Sequence Changes in a Designed Binder to Acyl-CoA-Binding Protein and Their Predicted Effects

The target was an acyl-CoA-binding protein from a Deltaproteobacteria bacterium, and the starting binder was a 90-residue miniprotein.

Target sequence: MVLNDDFKSAAERVTQLPKRPPNDILLQLYALFKQSTVGDVTGDRPGFADFEGRAKFDAWNKLQGKSADEAKQEYISLVEKLEQDAAG

Starting binder sequence: NLELERLKKDTKELRKKVKSGKYSTKSLKQEFFYLQLRHDFTEDIAETFAKQGDEEAKEIHKILKKIRKSVKELEKALKEYIKAKAEANQ

Structure prediction before any mutation:
């Protein structure tokens, strides 16, 4: 399916960006990737001392109910925007 | 892979900052949080496509597992630094 090929391509390209995404954008990318590949978050929110784990869980949880195809398209669009910003 | 090289370099540099004793715990925690997130995000991508049979992703995933060891050692050093700073401020 073309969408899956485009998604994989975007996921590979994001690691080649000349400037790293800002931290908040990186959390969005993480969450969209998990929603695209796994679906809704499951399990318990990590303990309060696990700050990185909690941030990842919370970002993913906000996407609960979003379809895999919607999440893939949003991921691709976000990567393309980052590529446009790097070019400008 | 550009991010792999950057992750290796940035892990080493943050380790030096922790060892130096010159930086606030707040700034080091923020820097480590970002480093950890970058590593985990990149590894999640590599793992996903490695499981689908992508041979290049398998190789990238192996490298990221080695970097994860360095990130865990850095986390340990950071926790010790934070504890030492807290005791000094008593």
């Amino acid at each position: 399916m073309v969408l899956n090929d485009d998604f994989k391509s975007a996921a590979e390209r994001v690691t080649q960006l000349p400037k790293r995404p800002p931290n908040d954008i990186l959390l969005q990318l993480y969450a969209l990737f998990k929603q695209s590949t796994v679906g809704d978050v499951t399990g318990d929110r990590p303990g309060f001392a696990d700050f990185e784990g909690r941030a990842k869980f919370d970002a993913w949880n906000k996407l609960q109910g979003k379809s895999a195809d919607e999440a893939k398209q949003e991921y691709i669009s976000l990567v393309e925007k980052l590529e446009q910003d790097a070019a400008g | 892979n550009l991010e792999l090289e950057r992750l290796k370099k940035d892990t080493k540099e943050l380790r030096k900052k922790v060892k130096s004793g010159k930086y606030s715990t707040k700034s080091l925690k923020q820097e480590f949080f970002y480093l950890q997130l970058r590593h985990d995000f990149t590894e999640d991508i590599a793992e996903t496509f490695a499981k689908q049979g992508d041979e290049e992703a398998k190789e990238i995933h192996k490298i990221l597992k080695k970097i994860r060891k360095s990130v865990k050692e850095l986390e340990k050093a950071l926790k010790e630094y934070i504890k030492a700073k807290a005791e000094a401020n008593q």

All structures and outcomes here are computed, not measured: each change in binding reflects how a structure prediction model scored that variant's interface.

The first variant carried two swaps in the binder's first helix, Leu4 to Ile and Arg6 to Trp. It was predicted to bind better than the starting design, so both swaps were carried forward in the template. Residue 4 had no steady contact with the target before or after. Arg6 had hydrogen-bonded to the backbone of the target's Leu17 and Pro18 and lain against its Arg20; Trp6 gave up those hydrogen bonds and packed on Pro18 and Arg20. A broad aromatic ring may suit this proline-containing loop, but the swaps were made together, so their effects cannot be separated.

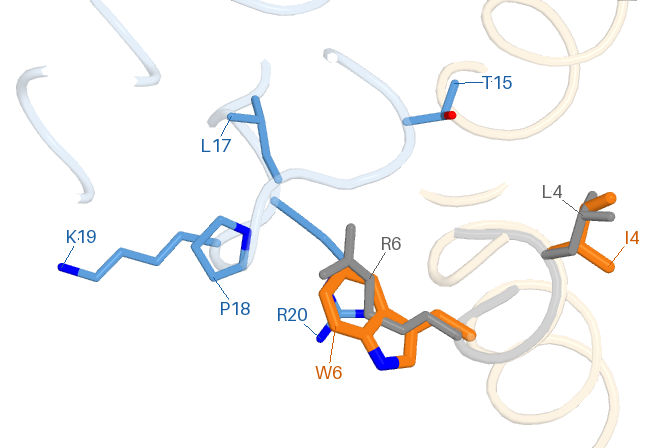
Close-up of Arg6 to Trp and Leu4 to Ile, with the old side chains in gray, the new ones in orange and the target's Thr15, Leu17, Pro18, Lys19 and Arg20 in blue. Throughout, dashed lines are the polar contacts of just the one model drawn; the text goes by what most predictions agree on, which may be fewer bonds.

The next variant combined Phe49 to Ala, near the end of the binder's second helix, with Asp54 to Lys in the loop beyond it. Its predicted affinity was far lower, and the template was kept. Phe49 had packed on the target's Lys8, Ala11 and Phe33, whereas Ala49 made no steady contact. Asp54 had formed a salt bridge with the target's Lys8 while sitting near the like-charged Glu12; Lys54 paired with Glu12 instead. One salt bridge thus replaced another, so the lost aromatic packing is the likelier cause, though this pair alone could not prove it.

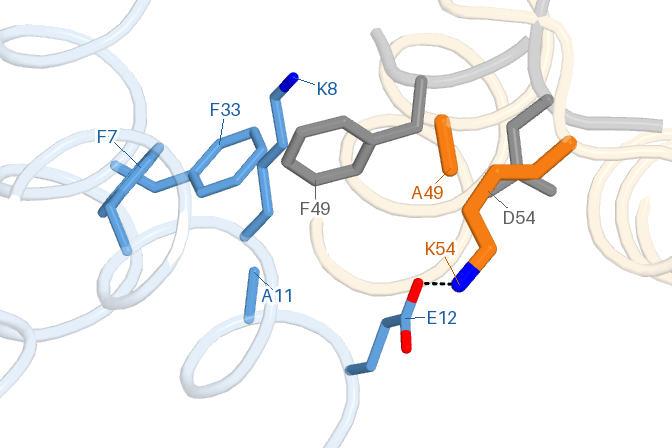
Close-up of Phe49 to Ala and Asp54 to Lys, with the target's Phe7, Lys8, Ala11, Glu12 and Phe33.

Leu2 to Gln, at the start of the first helix, was then paired with Asp44 to Ser in the second. This variant was computed to be about as favorable as the template, which stayed in place. Leu2 had packed on the target's Gln16; Gln2 made only slight contact with Thr15 and Gln16. At position 44, both the old and the new side chain lay against the target's Phe33. The modest change in contacts fits the level result, although opposing effects of the two swaps could also have canceled.

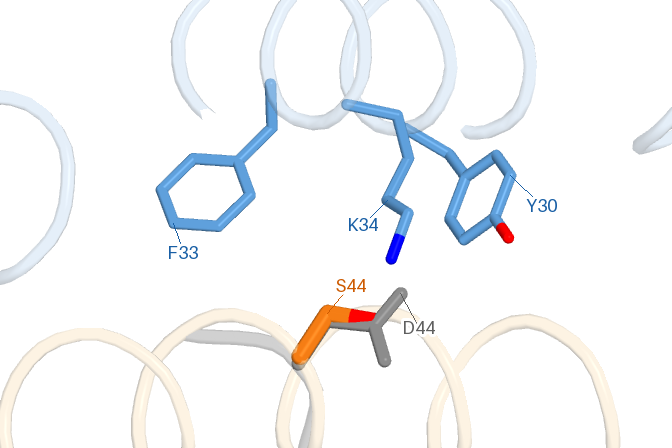
Close-up of Asp44 to Ser, with the target's Tyr30, Phe33 and Lys34.

Trp6 to Asp was tried alone, returning to the first-helix position that faces the target's loop. By the score, the variant was neither superior nor inferior to the template, and Trp6 was retained. Trp6 had packed on the target's Pro18 and Arg20. Asp6 lost the proline contact but formed a salt bridge with Arg20, while a backbone pairing between the binder's Glu3 and the target's Thr15 disappeared. Opposite charge probably compensated for the lost ring, which suggests that this spot accepts more than one kind of chemistry.

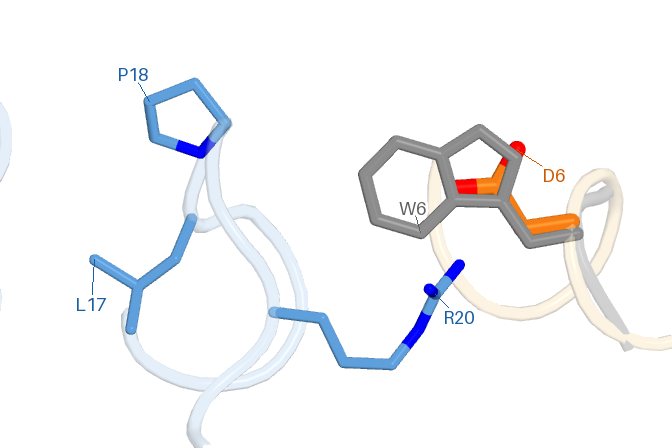
Close-up of Trp6 to Asp, with the target's Leu17, Pro18 and Arg20.

Phe49 to Val, a single swap in the second helix, was predicted to weaken binding by a large margin, and the template did not change. The aromatic ring had touched the target's Lys8, Ala11 and Phe33. Val49 lay against Lys8 and Glu12 instead, losing both Ala11 and Phe33. Valine is still hydrophobic, so greasiness alone did not seem to be enough here; its smaller side chain probably filled too little of the space that the phenylalanine had occupied.

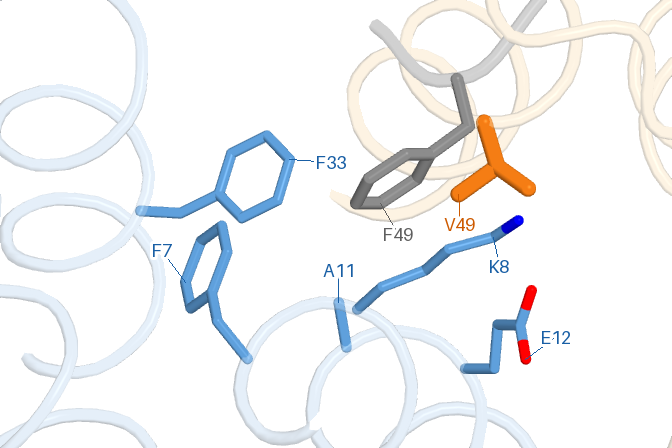
Close-up of Phe49 to Val, with the target's Phe7, Lys8, Ala11, Glu12 and Phe33.

Two second-helix swaps, Phe33 to Lys and Asp40 to Leu, were made together. The variant was predicted to bind far worse, leaving the template as it was. Phe33 had packed on the target's Asn23, Phe51, Glu52 and Ala55, but Lys33 kept only Phe51. Asp40 had formed a salt bridge with the target's Lys56, despite the nearby like charge of Glu52; Leu40 touched both residues without any charge pairing. The loss of an aromatic contact surface and of a salt bridge could each have contributed, and this variant does not divide the blame.

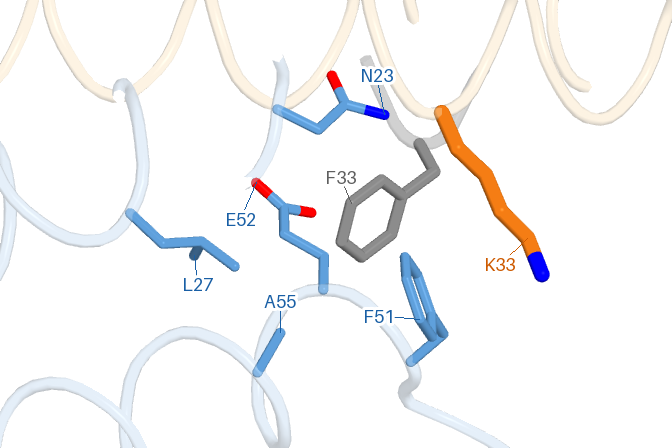
Close-up of Phe33 to Lys, with the target's Asn23, Leu27, Phe51, Glu52 and Ala55.

Phe49 to Trp put a larger aromatic side chain at position 49. The variant was inferior by the score, and the template kept its phenylalanine. Trp49 held on to the target's Lys8, Ala11 and Phe33 and added Phe7, so its own contacts do not explain the result. Elsewhere, the binder's Phe33 lost its contact with the target's Asn23, and the binder's Thr48 lost Thr37. The bulkier side chain may have been harder to accommodate, but that is only an inference.

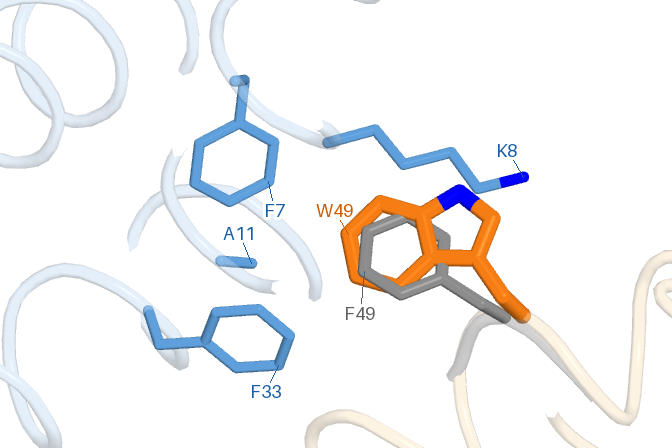
Close-up of Phe49 to Trp, with the target's Phe7, Lys8, Ala11 and Phe33.

Arg38 to Glu reversed the charge at a second-helix position close to the target's Arg20. Predicted affinity was lower, and the swap was not carried forward. Arg38 had packed on Arg20 and Leu26 in spite of the like charge. Glu38 formed the salt bridge with Arg20 that simple charge matching would favor, yet it no longer touched Leu26. The binder's Tyr34 also lost its hydrogen bond to the backbone of the target's Pro21. One plausible reading is that the hydrophobic contact with Leu26 mattered more than the new charge pair.

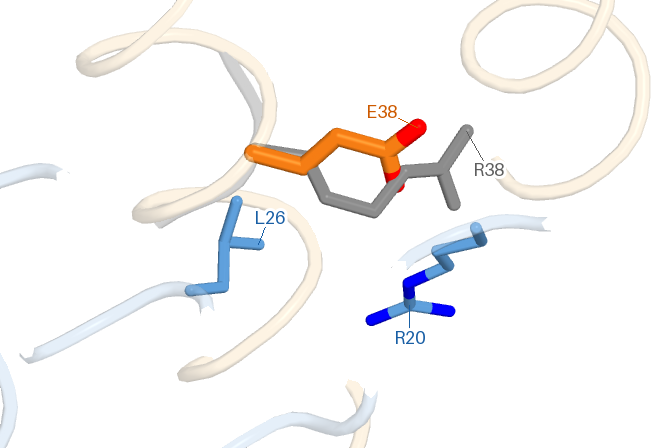
Close-up of Arg38 to Glu, with the target's Arg20 and Leu26.

Asp40 to Arg, again in the second helix, was computed to be strongly unfavorable, and the template remained unchanged. Asp40 had sat between two charged target residues, pairing with Lys56 and tolerating the nearby Glu52. Arg40 removed the salt bridge and placed a second positive charge beside Lys56. Repulsion there is a natural explanation. Although Glu52 could in principle have attracted the arginine, no salt bridge with it appeared in the model.

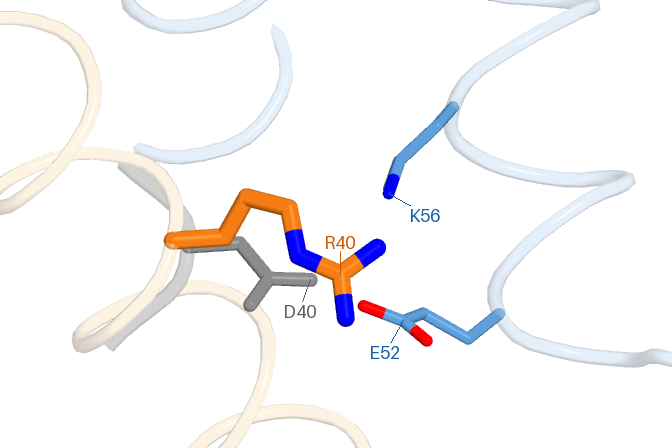
Close-up of Asp40 to Arg, with the target's Glu52 and Lys56.

Leu2 to Ala shortened the side chain at the start of the first helix. This variant was predicted to bind worse, so Leu2 stayed. It had packed on the target's Gln16, while Ala2 made only a glancing contact with Thr15. The binder's Phe33 also lost its contact with Asn23. The small side chain probably reached too little of the target; the longer glutamine, tested earlier alongside another swap, had come with no net change.

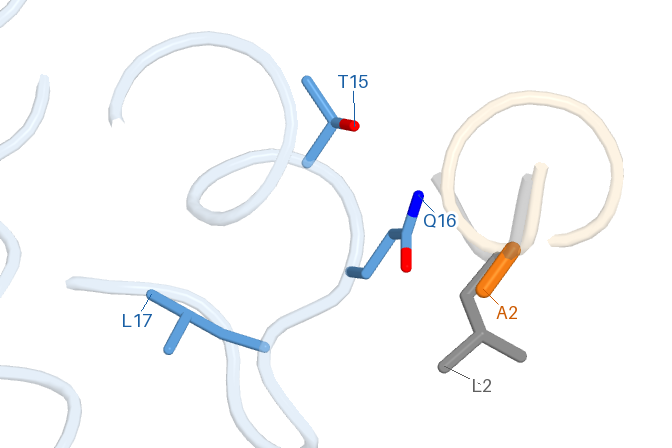
Close-up of Leu2 to Ala, with the target's Thr15, Gln16 and Leu17.

Asp40 to Glu and Phe49 to Asn were combined in the second helix. Predicted binding was far weaker, and neither swap entered the template. Glu40 kept the negative charge and the salt bridge with the target's Lys56. Asn49 still packed on Lys8 and hydrogen-bonded to Glu12, but lost Ala11 and Phe33. Exchanging an aromatic ring for a small polar group is the likelier source of the drop, although a cost from the longer acid at position 40 cannot be excluded.

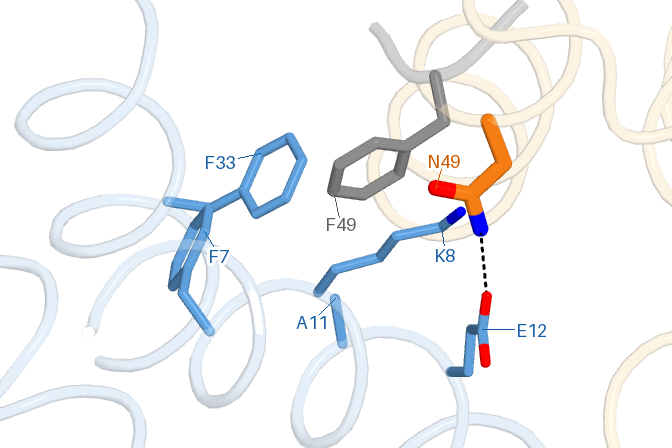
Close-up of Phe49 to Asn, with the target's Phe7, Lys8, Ala11, Glu12 and Phe33.

Phe41 to His changed a second-helix residue surrounded by the target's Val14, Leu26, Leu29 and Tyr30. The variant scored about level with the template, which kept Phe41. His41 still packed on Leu29 and Tyr30, gave up Val14 and Leu26, and gained contacts with Phe33 and Tyr75, including a hydrogen bond to Tyr75. Tyr34 of the binder lost its hydrogen bond to Pro21. Histidine is both aromatic and polar, which may be why new contacts could offset the lost ones.

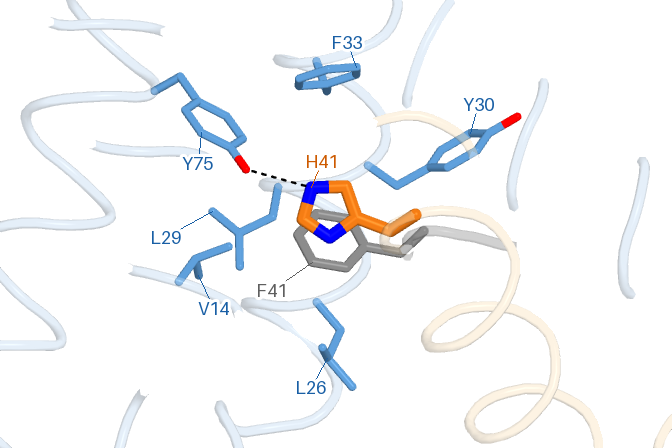
Close-up of Phe41 to His, with the target's Val14, Leu26, Leu29, Tyr30, Phe33 and Tyr75.

Tyr34 to Leu, early in the second helix, was predicted to leave binding essentially unchanged, and the template held. Tyr34 had hydrogen-bonded to the backbone of the target's Pro21 and packed on Pro22, Asn23 and Leu26. Leu34 kept only Asn23. Two other binder residues gained polar contacts, however: Glu3 formed a salt bridge with Arg20, and Arg38 hydrogen-bonded to the backbone of Pro21. These gains may have balanced what the tyrosine had supplied.

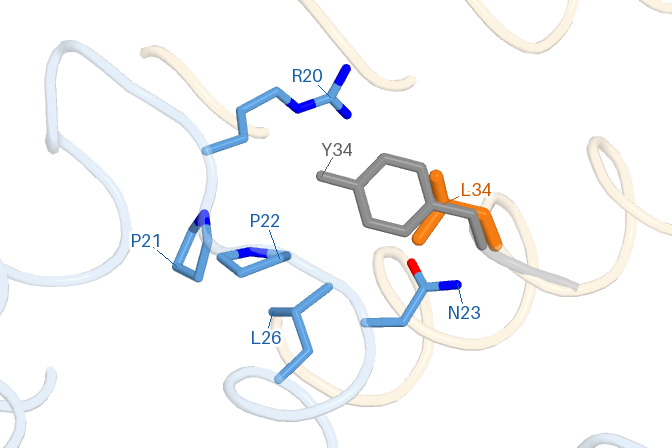
Close-up of Tyr34 to Leu, with the target's Arg20, Pro21, Pro22, Asn23 and Leu26.

Arg38 to Glu was tried again, now joined by Phe49 to Tyr. The pair was predicted to weaken binding, and the template was not altered. Glu38 again paired with the target's Arg20 and lost Leu26. Tyr49 kept Lys8 and Phe33 but not Ala11. Tyrosine is close to phenylalanine in shape but carries a polar hydroxyl, which may fit poorly beside hydrophobic neighbors. Since Arg38 to Glu had already scored worse alone, the tyrosine's share remains unknown.

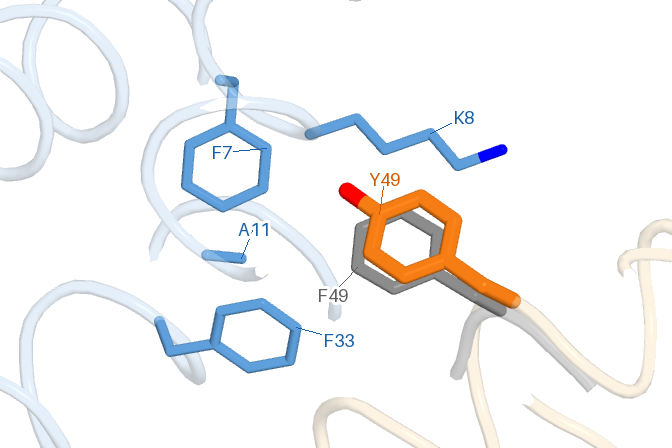
Close-up of Phe49 to Tyr, with the target's Phe7, Lys8, Ala11 and Phe33.

Leu37 to Tyr enlarged a central side chain of the second helix. It was far inferior by the score, and Leu37 remained in the template. The leucine had packed on the target's Leu26, Leu27 and Lys56. Tyr37 touched all three, added Tyr30 and Glu52, and hydrogen-bonded to the backbone of Leu26 and Leu27. More contacts therefore accompanied a much worse prediction. The larger, more polar side chain may have disturbed the packing around it, as the loss of Tyr34's hydrogen bond to Pro21 hints, but the contacts do not settle the matter.

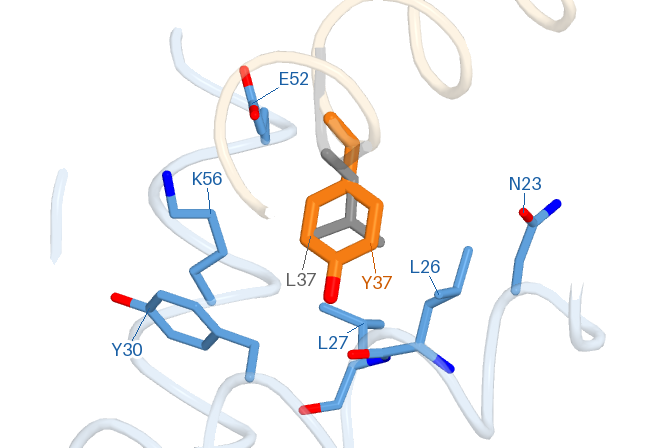
Close-up of Leu37 to Tyr, with the target's Asn23, Leu26, Leu27, Tyr30, Glu52 and Lys56.

Arg38 to Met and Asp44 to Met placed two flexible hydrophobic side chains along the second helix. Predicted affinity was about the same, and the template was retained. Met38 dropped the contact with the target's Arg20 but kept Leu26. Met44 kept Phe33 and added Tyr30 and Lys34. Retaining the hydrophobic neighbors probably helped both positions tolerate the loss of charge, although a gain at one could have hidden a cost at the other.

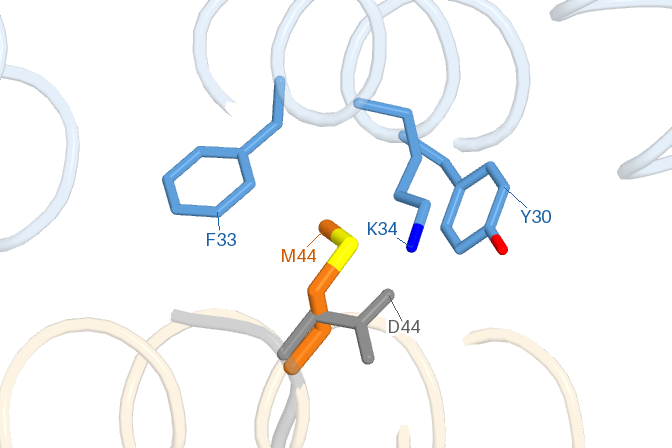
Close-up of Asp44 to Met, with the target's Tyr30, Phe33 and Lys34.

Tyr34 to His was predicted to strengthen binding, and His34 became part of the template. Tyr34 had combined a hydrogen bond to the backbone of the target's Pro21 with packing on Pro22, Asn23 and Leu26. His34 preserved the hydrogen bond and the Asn23 contact while giving up the other two. A smaller aromatic side chain that can still hydrogen-bond may suit this loop edge better, though the contact list, which only shrank, does not show where the gain came from.

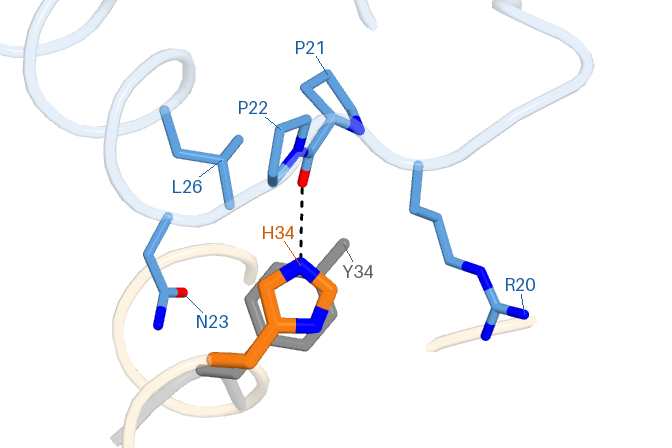
Close-up of Tyr34 to His, with the target's Arg20, Pro21, Pro22, Asn23 and Leu26.

Ile45 to Val and Phe49 to Lys were introduced together on the second helix. The variant was predicted to bind far worse, and the template kept both original residues. Ile45 had packed on the target's Ala11 and Phe33, and Phe49 on Phe7, Lys8, Ala11 and Phe33. The model did not place the new side chains reliably enough for their contacts to be read. Lysine would bring a positive charge to a largely hydrophobic site that also holds Lys8, a likely problem, but any separate effect of the valine is unknown.

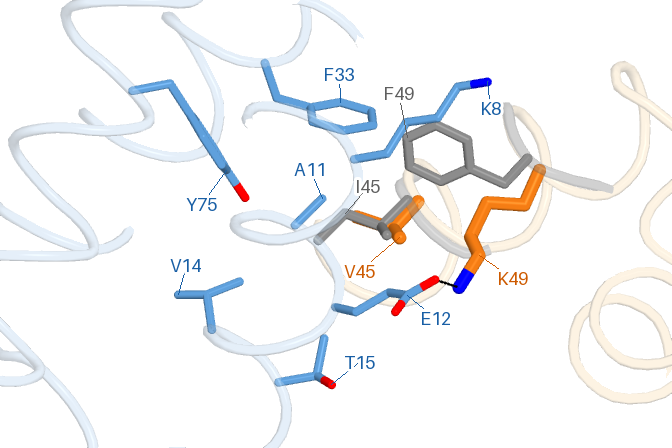
Close-up of Ile45 to Val and Phe49 to Lys, with the target's Lys8, Ala11, Glu12, Val14, Thr15, Phe33 and Tyr75.

Asp44 to Glu lengthened an acidic side chain in the second helix while keeping its charge. This variant was superior by the score, and Glu44 was carried into the template. Asp44's contact had been with the target's Phe33. Glu44 kept it and also packed on Lys34, forming a salt bridge with that residue. The longer acid probably reached the lysine more readily. Nearby, the binder's Phe41 exchanged a contact with Leu26 for one with Tyr75.

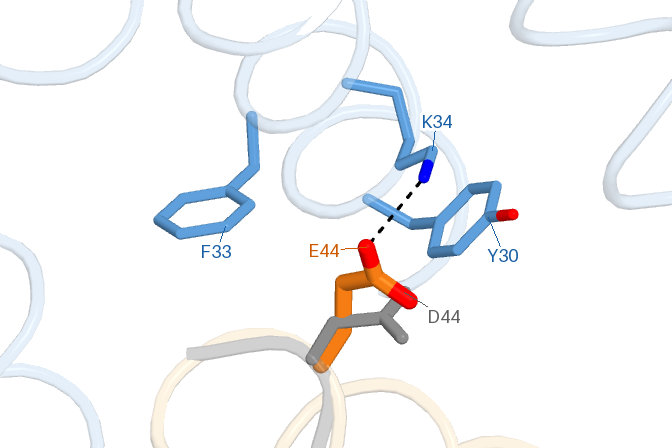
Close-up of Asp44 to Glu, with the target's Tyr30, Phe33 and Lys34.

That variant was the best design overall, and its predicted affinity was far higher than that of the starting binder. It differed from the start by Ile4, Trp6, His34 and Glu44.

Best binder sequence: NLEIEWLKKDTKELRKKVKSGKYSTKSLKQEFFHLQLRHDFTEEIAETFAKQGDEEAKEIHKILKKIRKSVKELEKALKEYIKAKAEANQ

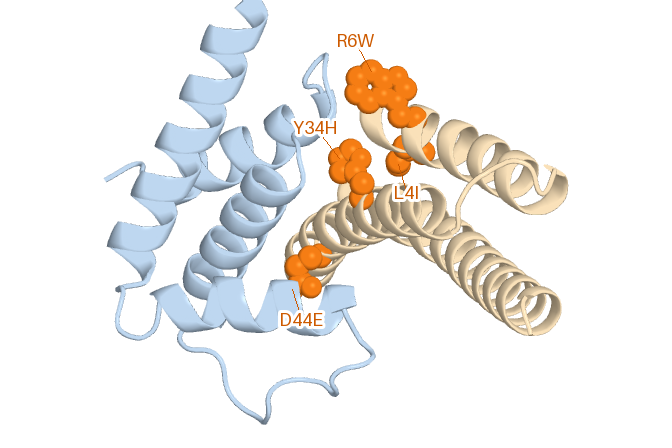
The whole complex, with the target in pale blue, the binder in pale orange and the side chains that differ from the start, Ile4, Trp6, His34 and Glu44, as orange spheres.

Taken together, the predictions favor a binder whose second helix presents a hydrophobic face edged with well-placed charges. Position 49 was the most consistent: phenylalanine, set among the target's Phe7, Lys8, Ala11 and Phe33, outscored every variant that replaced it. Alanine, valine, asparagine and lysine came with large losses, and tryptophan and tyrosine with smaller ones, though only valine and tryptophan were tested alone. Position 37 favored leucine over tyrosine, a warning that extra contacts do not guarantee a better prediction. Phenylalanine at 33 and isoleucine at 45 also packed on hydrophobic parts of the target, but their replacements were tested only in company. Position 41 accepted phenylalanine or histidine about equally.

Charge mattered by location. Position 40 appears to need an acid facing the target's Lys56: arginine was clearly unfavorable alone, while leucine and glutamate were tested only alongside other disruptive swaps. At 44, glutamate was favored for its reach to Lys34, while serine and methionine, each tested with a partner, brought no net change. At 38, a side chain that touches Leu26 seems preferable to glutamate, even though glutamate pairs with Arg20. Around the target's loop, histidine was favored at 34, and tryptophan at 6 arrived with an improvement shared with Ile4, though aspartate scored equally well there. Position 2 favored leucine over alanine. What the predictions advise against is shrinking or charging the side chain at 49, placing a positive charge beside Lys56, and adding bulk at 37.